A nanobody against archaeal CheY

The target was an archaeal form of the chemotaxis protein CheY, a response regulator that relays signals for swimming behaviour. The site lay mostly on helices and the loops beside them, and it mixed small and hydrophobic residues with polar and charged ones.

Target sequence: MAKILVVDDSFDDLETIKQVLETKKHEVTVATNGAQALNAAKITNFDLILLDIQMPTLSGYDLIGLLKEKMNGRTKVVFVSIIPRREADLTEVDGFIQKPFSPKAVLEEVGRMLAA

Starting nanobody sequence: QVQLQESGGGLVQPGGSLRLSCAASGSISSDNVMGWYRQTPGNQRELVATISSGGSTRYADSLKGRFTISRENAENTVYLQMNSLKPEDTAIYYCKYLAVVGRYEIVEYWGQGTQVTVSS

The two are predicted to dock like this:
Amino acid sequence: MAKILVVDDSFDDLETIKQVLETKKHEVTVATNGAQALNAAKITNFDLILLDIQMPTLSGYDLIGLLKEKMNGRTKVVFVSIIPRREADLTEVDGFIQKPFSPKAVLEEVGRMLAA
Amino acid sequence: QVQLQESGGGLVQPGGSLRLSCAASGSISSDNVMGWYRQTPGNQRELVATISSGGSTRYADSLKGRFTISRENAENTVYLQMNSLKPEDTAIYYCKYLAVVGRYEIVEYWGQGTQVTVSS
């Protein structure tokens, strides 16, 4: 059972991912933008962060750079995005989930990240 | 308030190099992303490179390898080293500062721009 932060400006995607992860008894915190995400990371040491790339003003690319100073070296980061995998810069993250996603795809990638 | 002061632009021959700098002053957040964007007439501003306060960098794919972004956190200054310059790099280069302020505000500031011209 892990502490997971989910960051996405889409309320529907956040709620869907949260519900899927809670079926596995993960403790899920949600944030709708980068400011909320950074504040959450100051309070909690998350095991995993699921992070949308395309967000208004402060993108997932911008946000991961700021989050690195808040995370310990064990925190995994996974992008969850409409951007095709081949077009995304994945050099600073540990995994990727393509939108639209299935609950199975989310659980498989999350399981893989937490097992590592 | 944040003010951005850009410098280092100018005229250079193809194959040459320039180093742009941008110093941020005022109410600087410890959590910020600074970077460079460029714009040619009739086109939208496009990403050149960004660097976070934590040191993470991102580049436009076509420019990776020729341009290097770096920063001096003590002076809140970012630099863009531009090598092997080509005529198509001719543009106005804008510094951008992006930061989270307080608990949930995101602020964005732009510099006035500095002209880079690559021609023989």

Residues were numbered sequentially along each chain, not by an antibody scheme. Computation alone supplied the structures and decided whether a change helped, hurt or left binding as it was; nothing was measured.

In the starting model, the nanobody's CDR1 laid V33 against target D62 and L66, while its D31 formed a salt bridge with target K70 but also sat near the like charge of E69. CDR2 met target Y61, G65, E69 and E92, and CDR3 reached A35, L38, N39, T57, L58 and D62. Each mutant was made from, and compared with, the best design so far, called the baseline.

1. R103→S, in CDR3, was predicted to be harmless but no help, and the baseline stayed. The arginine had been hydrogen-bonded to target N39 through backbone, whereas the serine only grazed A35, Q36 and N39. Neither that bond nor the long, charged side chain seemed essential.

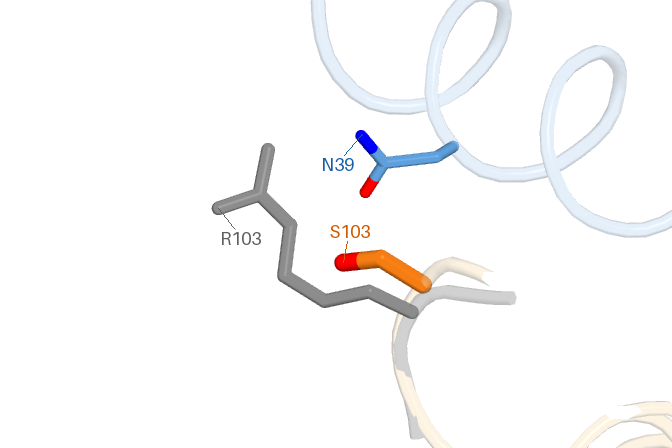
Binder R103→S near target N39, with the old side chain in gray, the new one in orange and target residues in blue. The close-ups each come from a single predicted structure, whose polar contacts are dashed; the text goes by what most predictions agree on, which may be fewer bonds.

2. With S52→R in CDR2, the modelled interface deteriorated sharply, and the swap was discarded. The serine had fitted against target G65, where the lack of a side chain lets a partner come close to the helix. The mutant could not be placed with confidence, probably because arginine needed far more room.

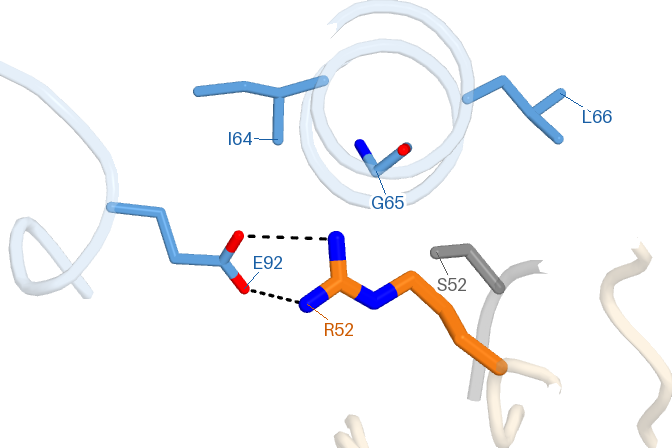
Binder S52→R with target I64, G65, L66 and E92.

3. The CDR3 mutant Y104→W scored level with the baseline and was not kept. Tyrosine had only brushed target A35, and tryptophan brushed A35 and N39. A larger ring apparently found no surface to settle on at this edge of the site.

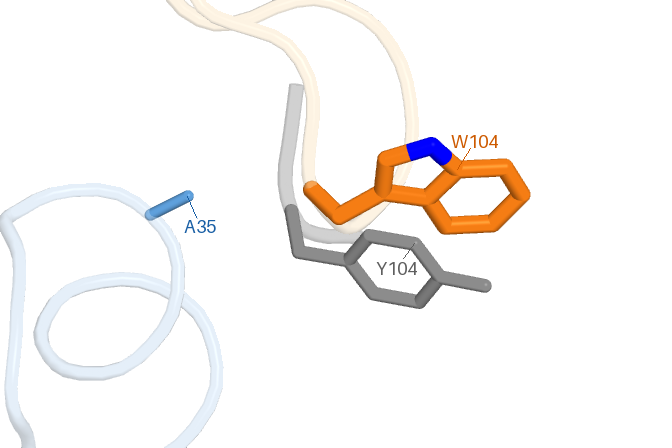
Binder Y104→W beside target A35.

4. G54→A in CDR2 and V100→Y in CDR3 together gave what was expected to be a much weaker binder, and both were dropped. The glycine had made a backbone hydrogen bond to target E69, and the valine had rested on A35 and L38. No reliable binding pose emerged. Tyrosine may have overfilled the valine's place, but the effects of the two swaps could not be separated.

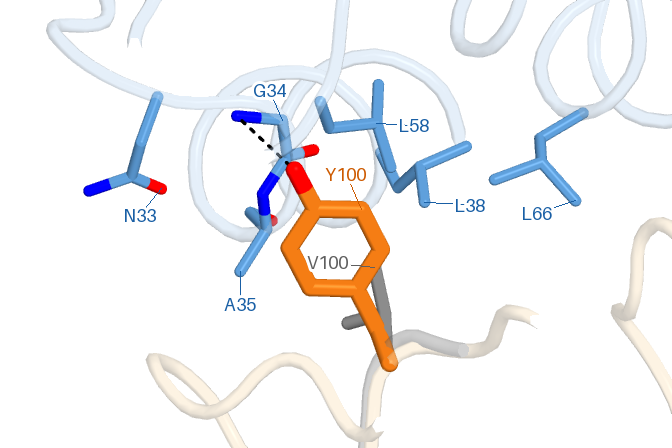
Binder V100→Y among target N33, G34, A35, L38, L58 and L66.

5. Y104→D, in CDR3, improved the modelled interface and became the new baseline. Where tyrosine had made glancing contact with target A35, aspartate formed a hydrogen bond with target N33. A short carboxylate is a good acceptor for an asparagine amide, and this polar match seemed to be worth more than either aromatic ring had been.

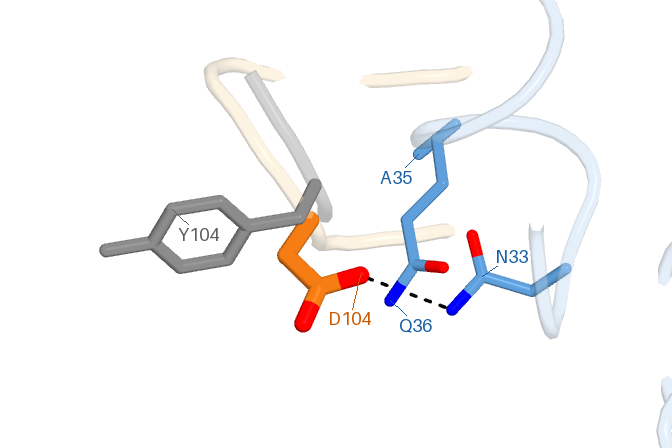
Binder Y104→D with target N33, A35 and Q36.

6. R58→L, in CDR2, was predicted to be very harmful and was set aside. The binder's arginine had lain against target Y61, and with leucine the pose became uncertain. Arginine can rest its long chain and flat, charged tip on an aromatic ring, which a shorter, purely hydrophobic residue presumably could not imitate.

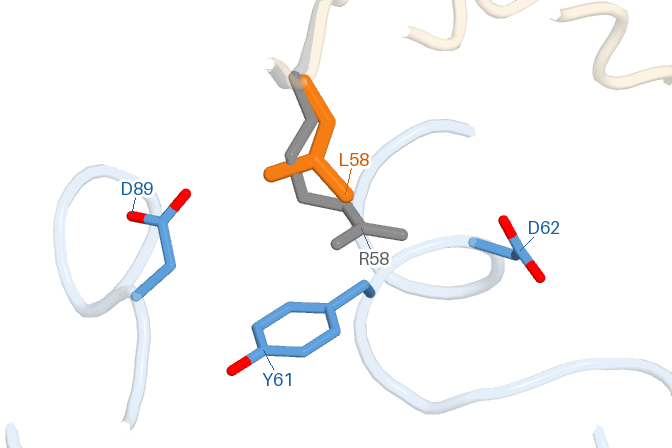
Binder R58→L near target Y61, D62 and D89, with the mutant laid onto the earlier design's pose.

7. The CDR2 mutant S56→G scored below the baseline, so serine stayed. In this baseline the serine touched target G65, K68 and E92 only lightly, and glycine kept no lasting contact at all. Even those light touches may have counted, or glycine may have made the loop too flexible.

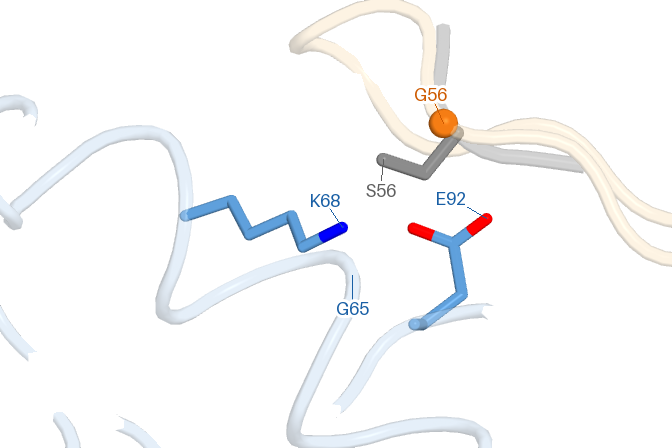
Binder S56→G with target G65, K68 and E92.

8. S53→R in CDR2, combined with E105→K in CDR3, was expected to give a weaker binder, and neither swap was kept. The serine had skimmed target L66 and E69; the arginine skimmed only E69 and formed no salt bridge with it. Position 105 just reached target A35 with either charge. These small differences in contact did not explain the decline or show which swap caused it.

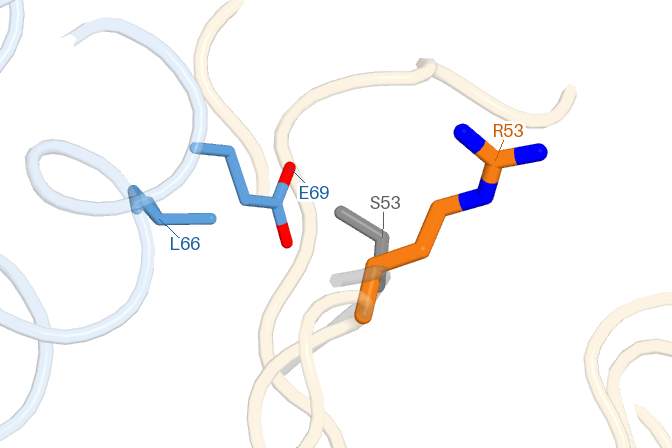
Binder S53→R near target L66 and E69.

9. R58→F, in CDR2, scored far below the baseline and was rejected. Phenylalanine might in principle have stacked on target Y61 where the arginine had lain, but the model found no convincing pose. An aromatic ring was apparently no better than leucine as a substitute for arginine's reach and charge.

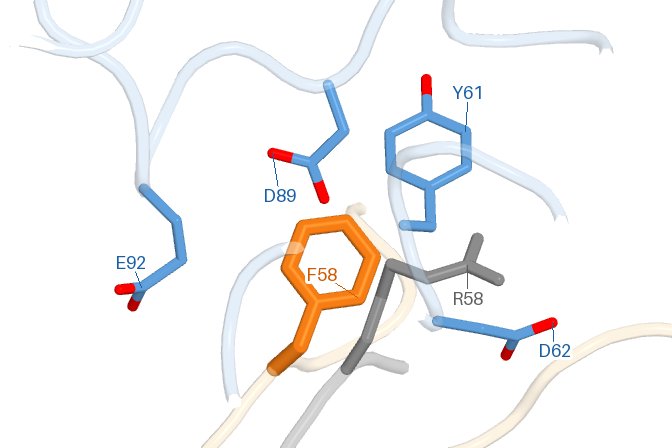
Binder R58→F with target Y61, D62, D89 and E92.

10. After L98→F in CDR3, the modelled interface deteriorated severely, and the baseline was unchanged. The binder's leucine had nestled against target L58 and D62, while the phenylalanine mutant had no dependable placement. Since both side chains are hydrophobic, the likelier trouble was the size and rigidity of the ring.

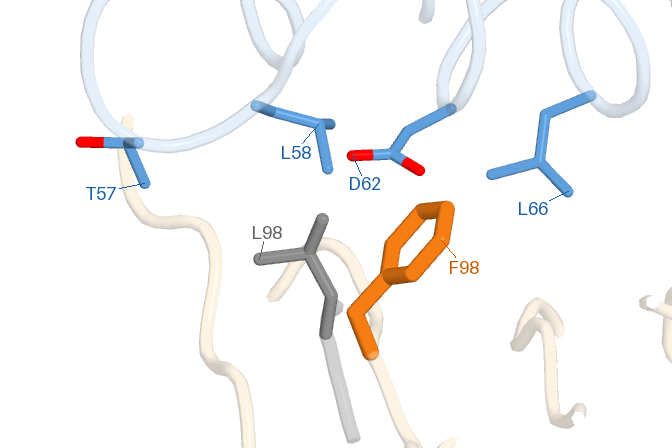
Binder L98→F with target T57, L58, D62 and L66.

11. The pairing of N32→G in CDR1 with Y59→F in CDR2 was predicted to be highly harmful and went no further. The asparagine had only grazed target L66, and the tyrosine had made no persistent contact, yet the mutant lacked a trustworthy pose. The contacts did not account for this. Either swap might have disturbed the shape of the nanobody's own loops.

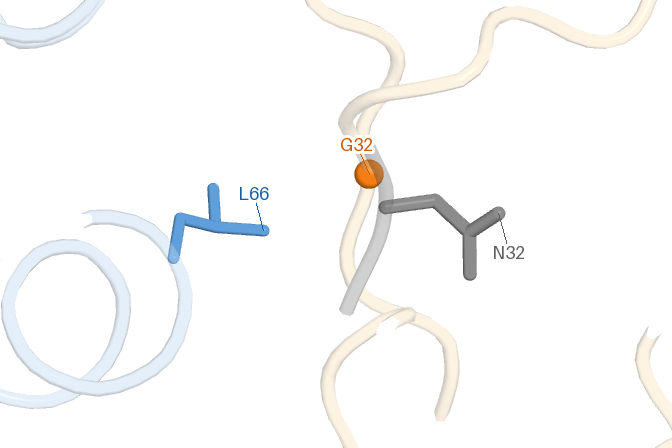
Binder N32→G near target L66.

12. I106→L, in CDR3, was expected to make a far weaker binder and was discarded. Isoleucine had sat against target T57 and L58, and with leucine the complex could no longer be modelled confidently. The two residues have the same volume but branch at different carbons, which suggested that exact shape mattered here, for the packing or for the conformation of the loop.

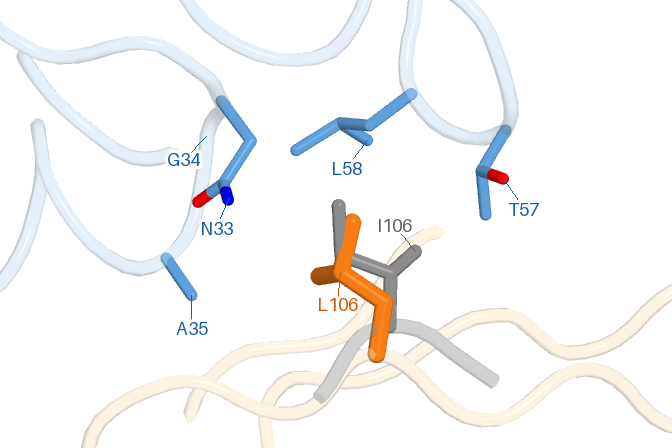
Binder I106→L among target N33, G34, A35, T57 and L58.

13. A mutant carrying R58→W in CDR2 and R103→I in CDR3 scored far below the baseline and was not adopted. R58 had been the partner of target Y61, and R103 had been bonded through backbone to target N39; no firm pose remained to show what the replacements did. Earlier mutants made position 58 the stronger suspect, although isoleucine at 103 was never tested alone.

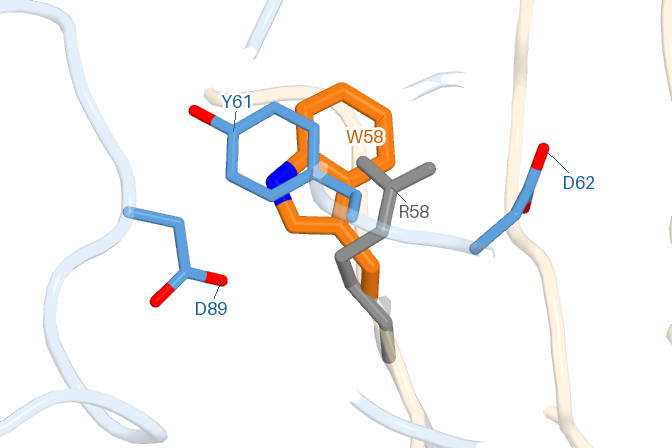
Binder R58→W with target Y61, D62 and D89.

14. With R58→S in CDR2, the modelled interface deteriorated greatly, and arginine was retained. Serine was probably too short to cover target Y61, and the pose was again unresolved. Aliphatic, aromatic and small polar replacements had now all fared badly, so crowding alone was an unlikely explanation. Arginine's positive charge may have suited the nearby target D62 and D89, although its modelled contact was with Y61.

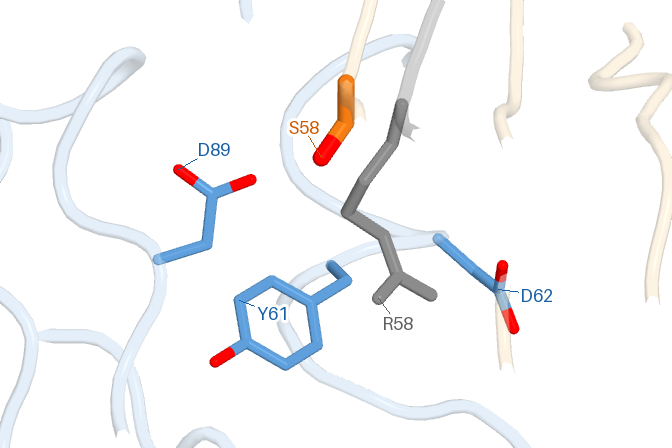
Binder R58→S with target Y61, D62 and D89.

15. G54→P, in CDR2, was predicted to be helpful and was carried into a new baseline. Glycine's backbone hydrogen bond to target E69 gave way to packing of the proline ring on that residue. Elsewhere, binder D31 no longer sat near the like charge of E69 and gained contact with target L38, binder S56 settled on target G65, and binder G102 gained a backbone hydrogen bond to target N39. Proline may have stiffened the loop in a shape that seated the whole nanobody better. Glycine was thus not required here, which cast more suspicion on V100→Y in mutant 4.

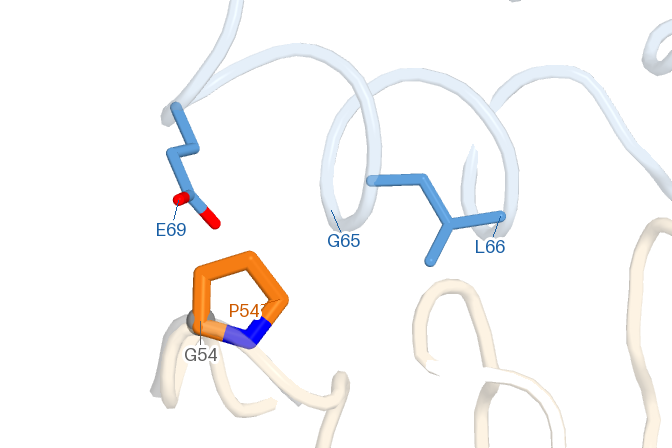
Binder G54→P with target G65, L66 and E69.

16. S56→Y in CDR2 and L98→V in CDR3 jointly scored above the baseline, and both were carried forward. Tyrosine gave up the hydrogen bond that serine made to target E92 in this baseline, but lay across G65 and K68; a flat ring suits an exposed glycine and the hydrocarbon stem of a lysine. Valine kept the leucine's contacts with target T57 and L58 and let go of D62. Binder D31 also came to rest on target L66, while the bond from binder G102 to target N39 disappeared. Neither swap was tested alone, so the credit belonged to the pair.

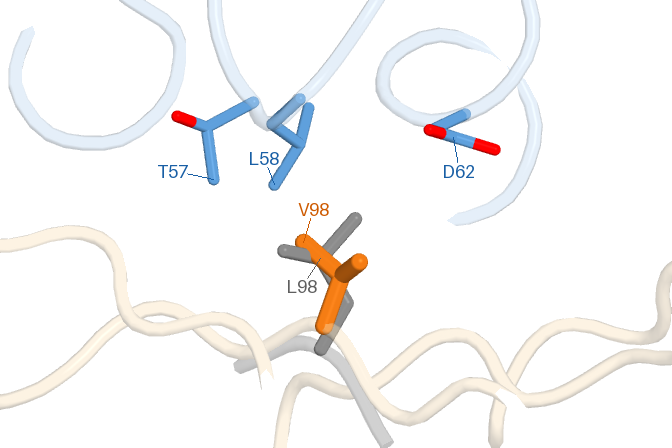
Binder L98→V with target T57, L58 and D62.

17. V107→A, in CDR3, was expected to yield a weaker binder, and valine stayed. It had only skimmed target T57, and alanine had no stable contact. Further away, binder D31 lost its packing on target L66, and binder V100 lost its packing on target L38. The valine may therefore have mattered mainly as a support for the binding loops.

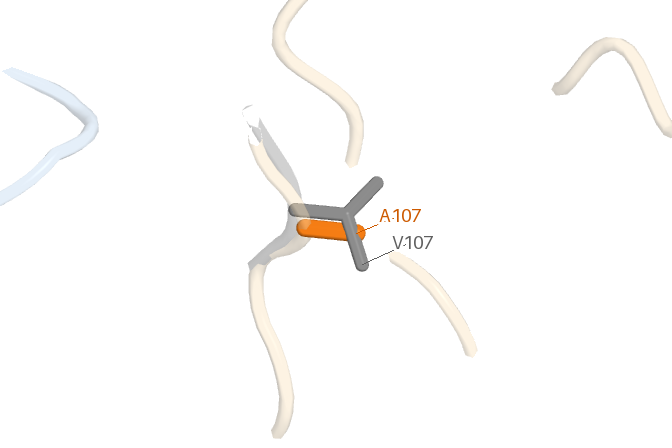
Binder V107→A, with no target residue close enough to be drawn.

18. R103→S in CDR3, repeated on the newer baseline, left the modelled interface about as good as before and was not taken up. This time serine preserved the backbone hydrogen bond to target N39. As in mutant 1, the arginine side chain appeared to contribute little.

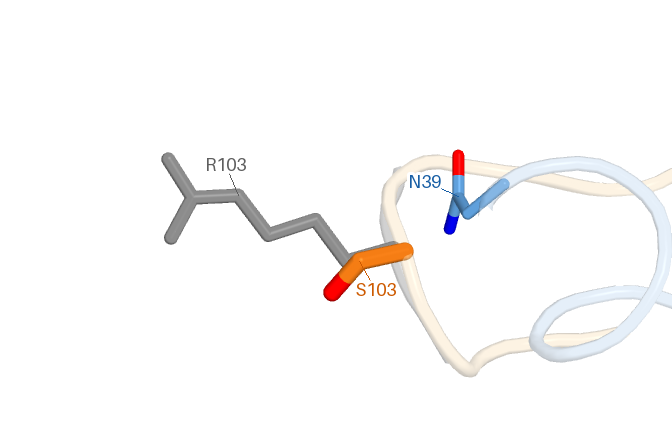
Binder R103→S beside target N39.

The best design overall was mutant 16, which carried G54→P, S56→Y, L98→V and Y104→D. It was expected to be a much stronger binder than the starting nanobody, although its interface was modelled with only moderate confidence.

Final nanobody sequence: QVQLQESGGGLVQPGGSLRLSCAASGSISSDNVMGWYRQTPGNQRELVATISSPGYTRYADSLKGRFTISRENAENTVYLQMNSLKPEDTAIYYCKYVAVVGRDEIVEYWGQGTQVTVSS

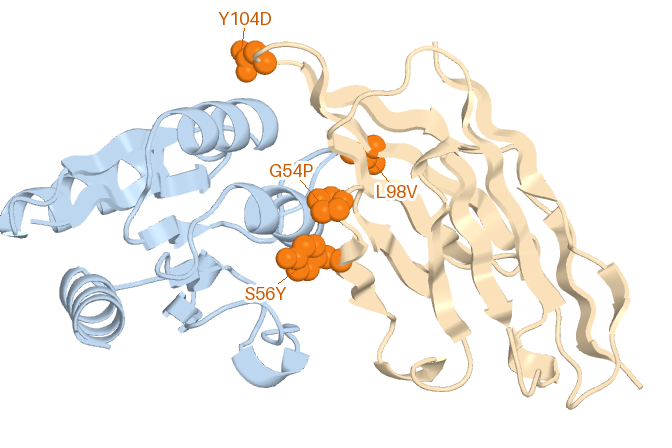
The whole final complex, with the target in pale blue, the binder in pale orange and side chains that differ from the start as orange spheres.

Along the target helix running from Y61 to K70, the predictions favored a close-fitting CDR2. They called for arginine at binder position 58 against target Y61, a small serine at 52 that packed on G65 and hydrogen-bonded to its backbone, and proline at 54 against E69. Tyrosine at 56, covering target G65 and K68, was favored in company with valine at 98. In CDR1, which was not varied at these positions, V33 covered target D62 and L66, and D31 formed salt bridges with target K42 and K70.

From CDR3, the predictions favored compact, branched side chains: V98 and I106 on target T57 and L58, V100 on target A35 and L38, and V107 as a probable support. At the polar edge they preferred aspartate at 104, which in the final model hydrogen-bonded to target N33 and Q36, while position 103 accepted arginine or serine. The changes to avoid were replacing binder R58, putting arginine at 52 or phenylalanine at 98, exchanging I106 for leucine, and trimming 56 to glycine or 107 to alanine. Overall, the models favored a snug fit with well-placed polar partners, and were least forgiving of changes to size or shape where the packing was already close.